Side-chain substitutions in a minibinder designed against YjaB

The target is YjaB, a putative bacterial N-acetyltransferase: MIRKFETRDTESIVDVWLSASKLAHPFLSDSFLKKETDNVRNLYLPNAETWVADVDGSVVGFIALLGNEVGGLFVDPHFHGRKLGKALVDQAVSLHGLIELEVFKHNKIGRKFYARYGFEKISEGYNDMSEQFVLRLRYSA

The starting design is a 65-residue minibinder: MSEERFEELAARLNELTRRYREYRALRKVLGRDNEEVERMIAYLRRERRDTFWSLPGGQLFKGPQ

Predicted complex (target, then binder):
Amino acid sequence: MIRKFETRDTESIVDVWLSASKLAHPFLSDSFLKKETDNVRNLYLPNAETWVADVDGSVVGFIALLGNEVGGLFVDPHFHGRKLGKALVDQAVSLHGLIELEVFKHNKIGRKFYARYGFEKISEGYNDMSEQFVLRLRYSA
Amino acid sequence: MSEERFEELAARLNELTRRYREYRALRKVLGRDNEEVERMIAYLRRERRDTFWSLPGGQLFKGPQ
């Protein structure tokens, strides 16, 4: 079930985010990532419009939106293969009609997911902070 | 990034979000015909996006499904 984020979901979202971030950024220290969880709680979640994937009372994924921008899309790795990422994106599309996001050029899994969903690349850029090429993707319902 | 720059961007994001939500509420009352409200919503949407991606946590959010 996809539903609106509620404050009681905060620690579950932090746990999902932390698990996914350790996989995505294996060289970052645990202490750095734990410090960033304070920012998820106190900065990013309060500034986002977030929807959660609730599976039998457990929050196992979320999509954080800044208007029609997808700021983040995360699913607990143990729940991959259940189309939860698609369900979360469907919610964003239902709300906004047109959505955009950025994905690292080297992120083959993410790019494959977004291409299968129907996103199109509209530009490519270099992000100085991450030192990575980034694709800007768009989906219109 | 410096702690000072982080706090500056964080404060900016909070203020942009507050204003964005105010203009969204205003549009809900006035409808979508008010050019100034629509222009402000579009501006605030872009500024929130750019500010978010300038924060370290934003970079960590560039993720897959």

The binder's first helix lies along a helical stretch of YjaB that includes N39, L43 and N47. Its second helix crosses the target's L66 and G71, near the acidic E49, E69 and E100. A short third helix and a tail then reach a largely aromatic region around target W17, Y44, F74 and F113.

All structures here, and all verdicts on binding, are computed rather than measured. Each mutant is built from and compared with the parent sequence, meaning the best design up to that point.

Y20→L, in the binder's first helix, is predicted to be damaging. The tyrosine only grazes target G67, and leucine finds no lasting partner. Nearby, binder R21 and R48 lose their hydrogen bonds to the target backbone, and R24 replaces R21 in a salt bridge with target E49. The cost may come from this rearrangement of the neighbours.

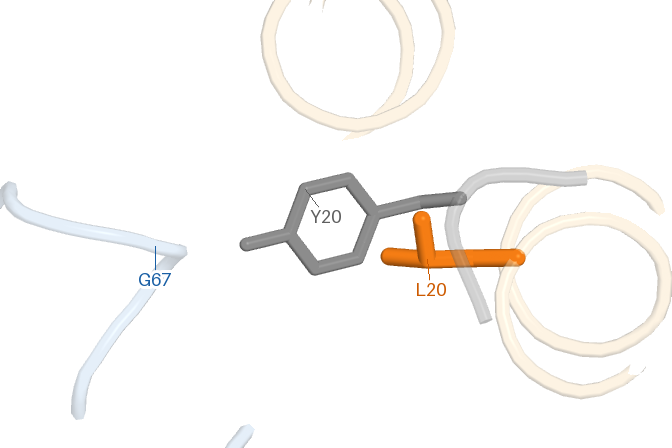
Y20→L beside target G67, with the old side chain in gray, the new one in orange and the target in blue. In every panel, a dashed line is a polar contact in that particular model; the description keeps to bonds found in a majority of the models.

With T17→H, the binder is far less likely to bind, by the model. Threonine sits against target N47 and hydrogen-bonds to it, whereas the mutant cannot be placed reliably on YjaB. A histidine ring may be too bulky for this close polar contact.

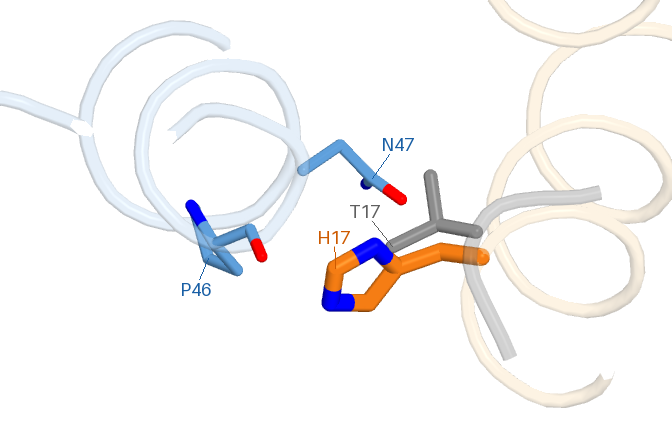
T17→H with target P46 and N47.

L60→N, in the short third helix, is predicted to be tolerated. Leucine touches target W17, H25 and E36, while asparagine keeps W17 and trades the others for F32. Binder P64 also settles against target L73 and Y114. With no clear gain, the parent sequence stays as it is.

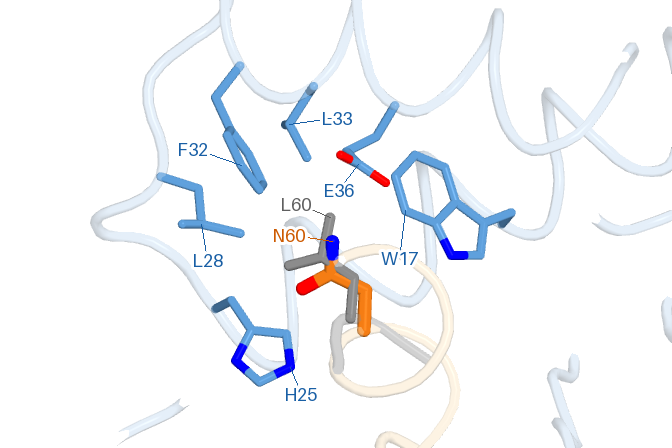
L60→N among target W17, H25, F32 and E36.

L60→A likewise leaves predicted binding about level. Alanine contacts target W17 and F32, and its backbone hydrogen-bonds to that tryptophan. Together, these two mutants suggest that position 60 does not need a large hydrophobic side chain.

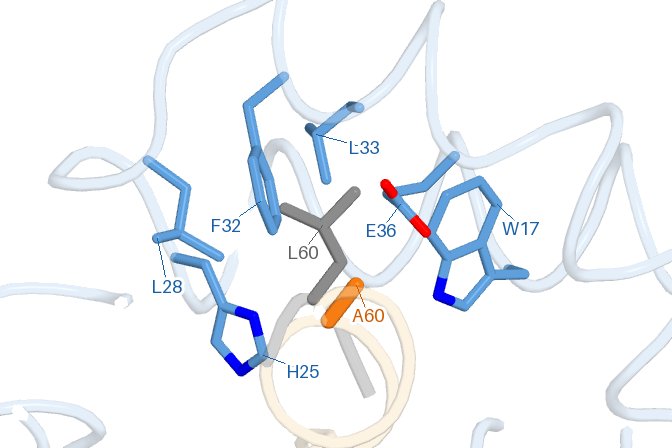
L60→A among target W17, H25, F32 and E36.

Combining F6→V with R48→V is predicted to be severely damaging. In the parent sequence, F6 rests on target N39 and L43, while R48 ties the second helix to target N47, E49 and L66. Short, branched valines could plausibly fall short at either site, but the mutant has no dependable modelled position, and the blame cannot be divided.

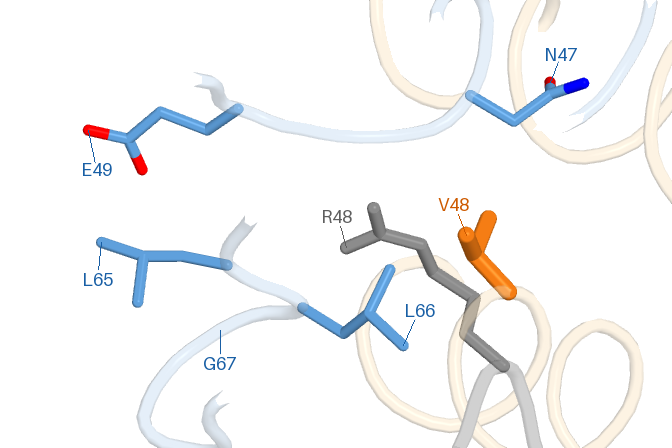
R48→V with target N47, E49 and L66.

P56→F, at the start of the third helix, is predicted to be tolerated. Proline skims target Y44 and M129, whereas phenylalanine lies against L43 and Y44. The binder shifts, however: its L55 and G57 let go of target Y44, and its L60 leaves target H25. The gains and losses appear to cancel.

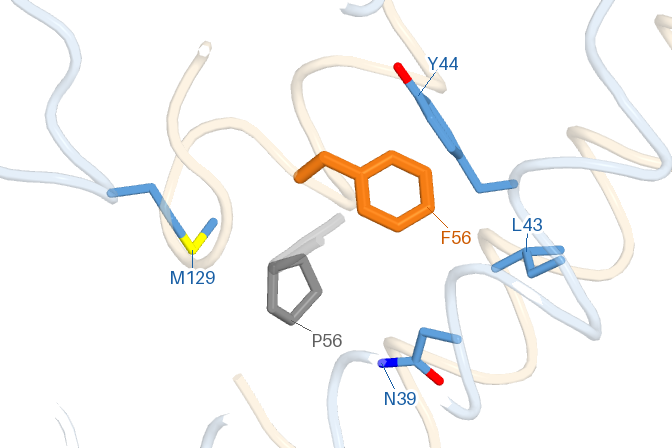
P56→F near target L43, Y44 and M129.

A mutant carrying L13→P and R24→N is much less likely to bind, by the model, and finds no convincing placement. Binder L13 normally nestles against target L43 and N47, while R24 has no stable contact. Proline is the likelier culprit, since it removes the leucine side chain and tends to break helices, but neither substitution is tested alone.

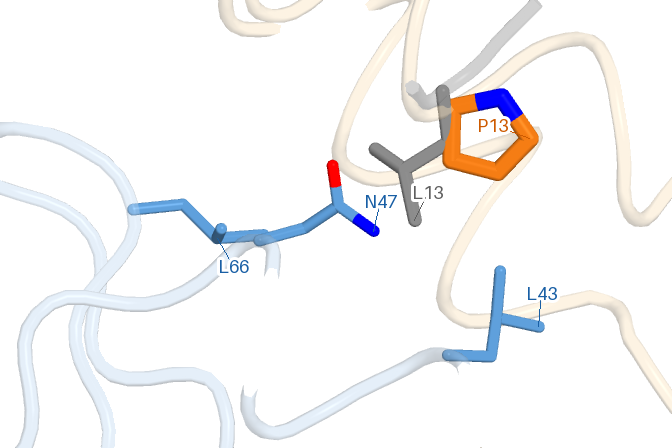
L13→P with target L43, N47 and L66.

T17→A is predicted to be strongly damaging. Alanine lacks the hydroxyl that bonds to target N47, and the binder's position again becomes uncertain. Since both a smaller and a larger residue fare badly here, threonine's combination of size and hydrogen bonding seems to matter.

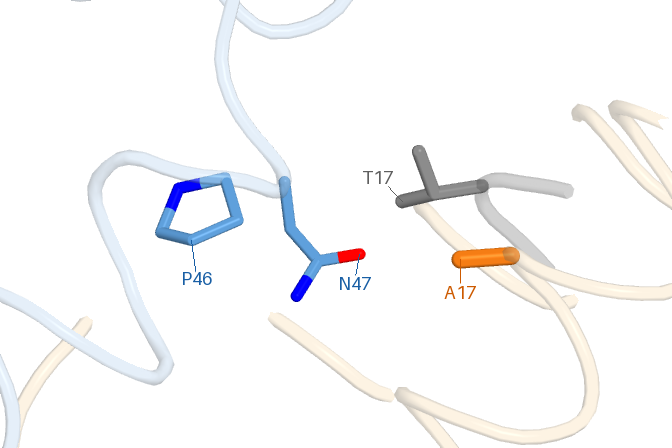
T17→A with target P46 and N47.

S54→Q and F61→V together make little difference to predicted binding. Serine and glutamine at 54 both merely brush target M129. In the tail, valine keeps the phenylalanine's contacts with target G71, G72 and F74 but gives up W17, V40 and Y44. The contacts do not explain why that loss costs so little.

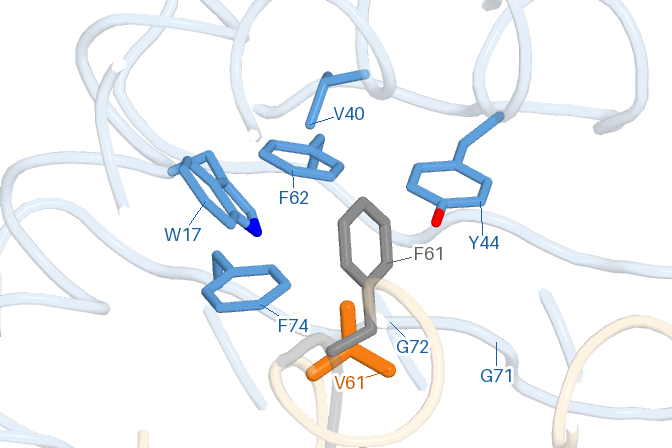
F61→V among target W17, V40, Y44, G71, G72 and F74.

F61→W is also predicted to be tolerated. The larger ring retains all the phenylalanine's partners and reaches target F62 and A64 as well. The pocket seems to have room, but filling it brings no clear benefit, and the starting design remains the parent sequence.

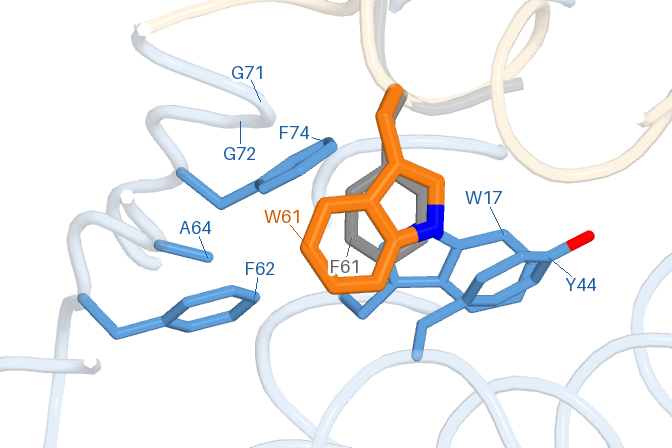
F61→W among target W17, Y44, F62, A64 and F74.

R48→M, in the second helix, is predicted to be advantageous. Arginine forms a salt bridge with target E49 and a hydrogen bond to the N47 backbone, whereas methionine only lightly touches L66 and G67. Binder R21 loses its own bridge to target E49 too. In exchange, binder Y20 and R21 close onto target G67 and N47 respectively, and binder Q59 hydrogen-bonds to target N127. A flexible, uncharged side chain may let the helices seat better. This mutant becomes the parent sequence.

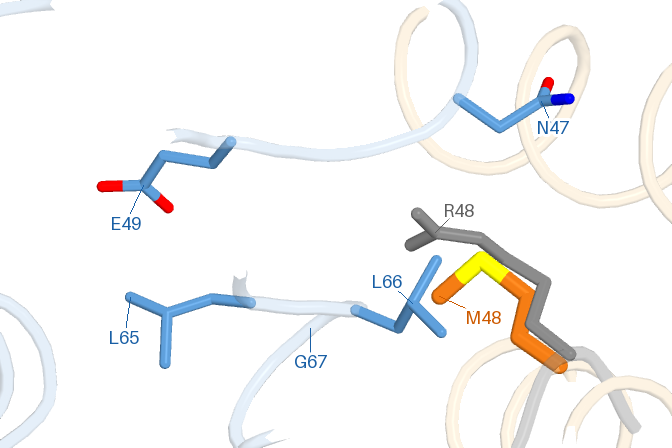
R48→M with target N47, E49, L66 and G67.

Adding W53→Y and F61→W makes the binder more likely to bind, by the model. Tyrosine preserves the hydrogen bond to target E69 and the contact with E102, and now also leans against E69. Binder F61 has no persistent contact in the M48 parent sequence, but tryptophan fills the pocket lined by target W17, V40, Y44 and F74. The earlier neutral result for F61→W hints that the tyrosine contributes, though the background has changed and neither can take sole credit. Both are carried forward.

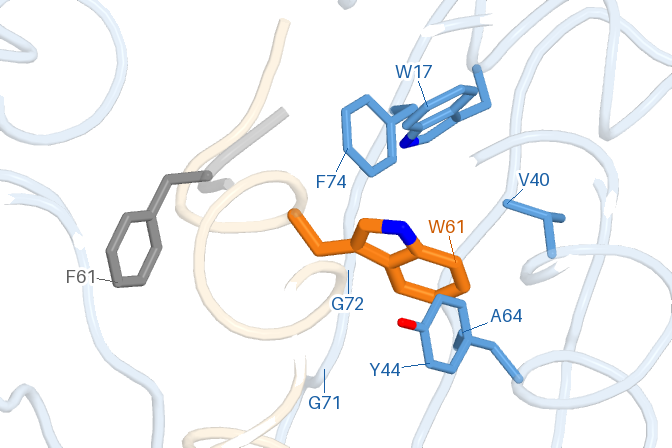
F61→W among target W17, V40, Y44, A64 and F74.

F52→T, in the second helix, is predicted to be very damaging. Phenylalanine spans target Y44, L66 and G71, and threonine no longer reaches G71. The tail changes too, with binder W61 losing target F74 and binder K62 losing target V134. Although new contacts form elsewhere, a small polar residue probably cannot cover this surface as a broad ring does.

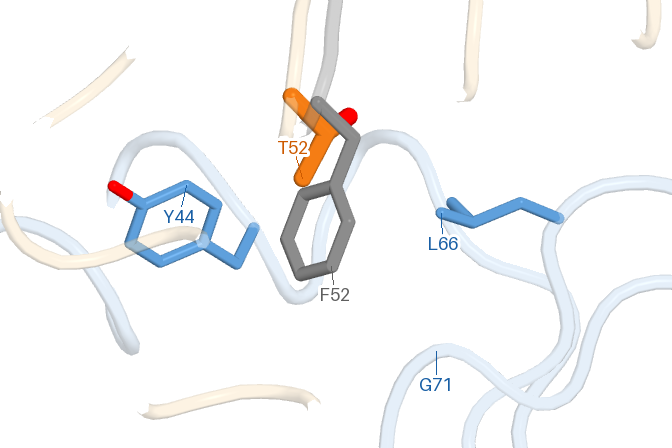
F52→T with target Y44, L66 and G71.

N14→L leaves the binder less likely to bind, by the model. Asparagine hydrogen-bonds to target N47, while leucine, similar in size but nonpolar, hardly meets it. Binder M48 also slips off target L66, which it contacts in the current parent sequence. As at position 17, the target's N47 seems to favor a well-fitted hydrogen-bonding partner.

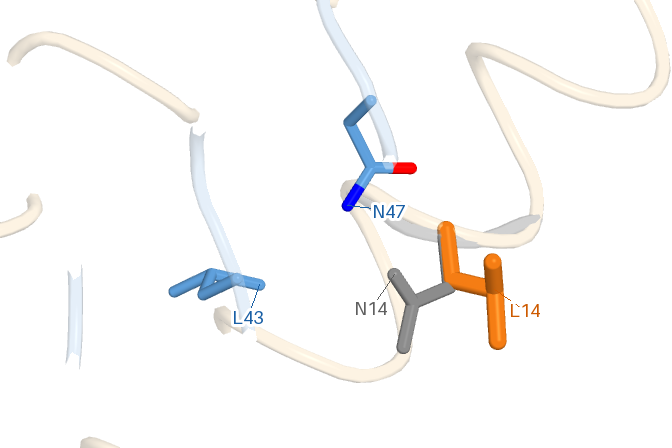
N14→L with target L43 and N47.

P64→Y, near the end of the tail, is predicted to be advantageous. Proline contacts target L73, G110, F113 and Y114. Tyrosine exchanges G110 for V75 and adds a backbone hydrogen bond to target N107. Further backbone hydrogen bonds join binder L60 to target H25 and binder G63 to target E102, although binder Q59 leaves target S130 and L60 leaves target W17. The ring may anchor the tail so that its backbone can pair with the target. Y64 joins the parent sequence.

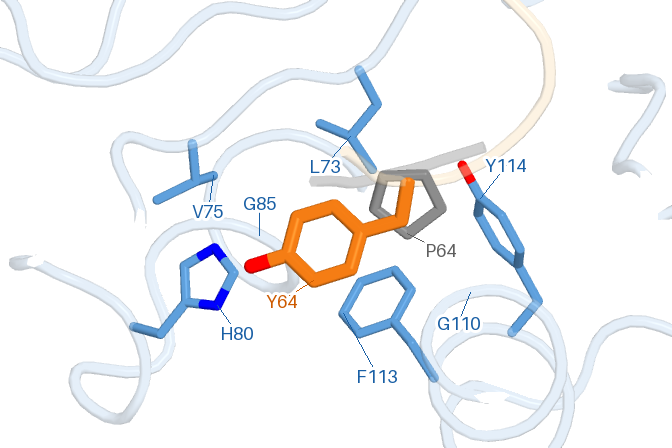
P64→Y among target L73, V75, G110, F113 and Y114.

By the model, R21→P makes binding far less likely. The arginine hydrogen-bonds to the backbone of target P46, and the mutant yields no trustworthy complex. Proline cannot donate that bond and probably also distorts the first helix, one turn from the binder's sensitive T17.

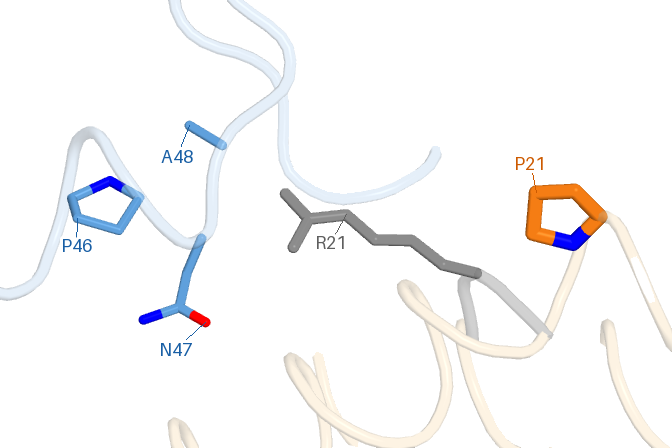
R21→P, laid onto the parent sequence's pose, with target P46, N47 and A48.

L13→F is predicted to be tolerated. Phenylalanine keeps the leucine's contacts with target L43 and N47 and extends to L66, while binder W61 loses touch with target V40. The position appears to accept a larger hydrophobic residue without rewarding it, so leucine stays.

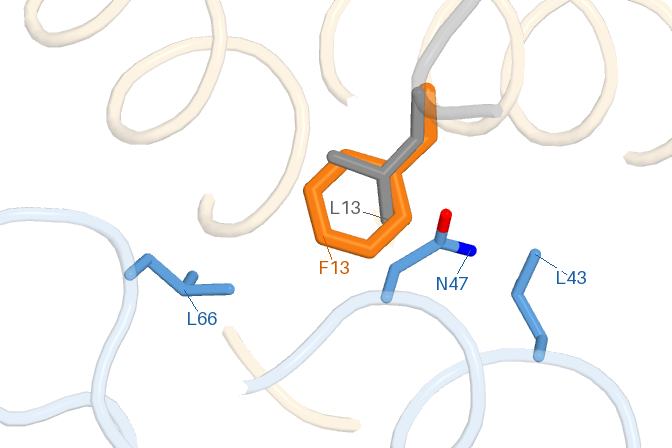
L13→F with target L43, N47 and L66.

With W61→V, the binder is about as likely to bind as before, by the model. Valine holds on to target W17 and F74 and picks up H25, but loses V40, Y44, G71 and G72. New contacts elsewhere, such as binder P56 against target F32, may compensate. Tryptophan is retained, although its bulk does not seem essential.

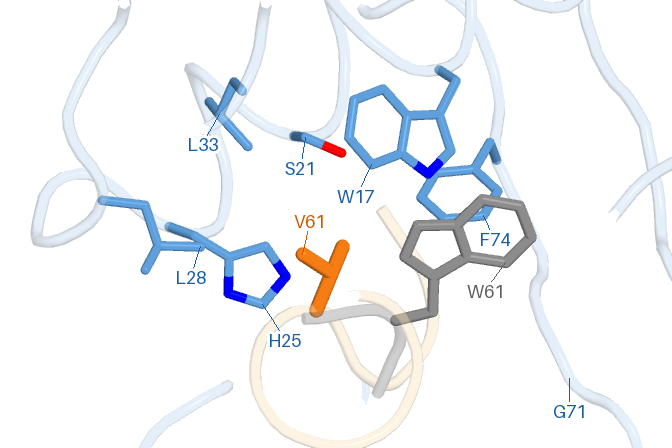
W61→V among target W17, H25, G71 and F74.

The best design of the series carries R48→M, W53→Y, F61→W and P64→Y. It has a confidently modelled interface and is predicted to be far more likely to bind than the starting design.

Its sequence is: MSEERFEELAARLNELTRRYREYRALRKVLGRDNEEVERMIAYLRREMRDTFYSLPGGQLWKGYQ

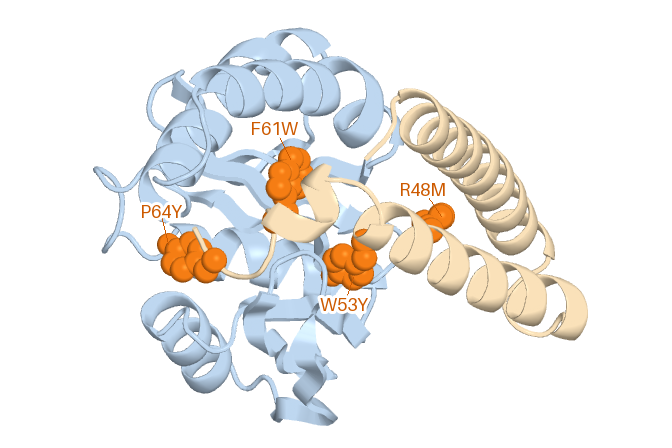
The final complex, with YjaB in pale blue, the binder in pale orange and the side chains that differ from the start as orange spheres.

Against YjaB, the predictions favor an unbroken first helix that offers target N47 two compact hydrogen-bonding partners, N14 and especially T17. Around them, binder F6, A10 and a hydrophobic residue at 13 cover target L43, Y20 lies against target G67, and R21 reaches the backbone of target P46. On the second helix, they favor phenylalanine at 52 across target Y44, L66 and G71, and methionine over arginine at 48, even at the price of salt bridges. Position 53 in the best design holds an aromatic residue that hydrogen-bonds to target E69.

In the tail, the predictions favor tyrosine at 64 against target L73, V75, F113 and Y114, while binder K62, never varied, pairs with target E102. There is more freedom at 60, which accepts small or polar side chains, and at 61, which accepts hydrophobic residues from valine to tryptophan. The changes to avoid, by the model, are prolines in the first helix, leucine at 20, a small polar residue at 52, valines at 6 and 48 together, and replacing either N14 or T17 with a residue that cannot keep its hydrogen bond to target N47.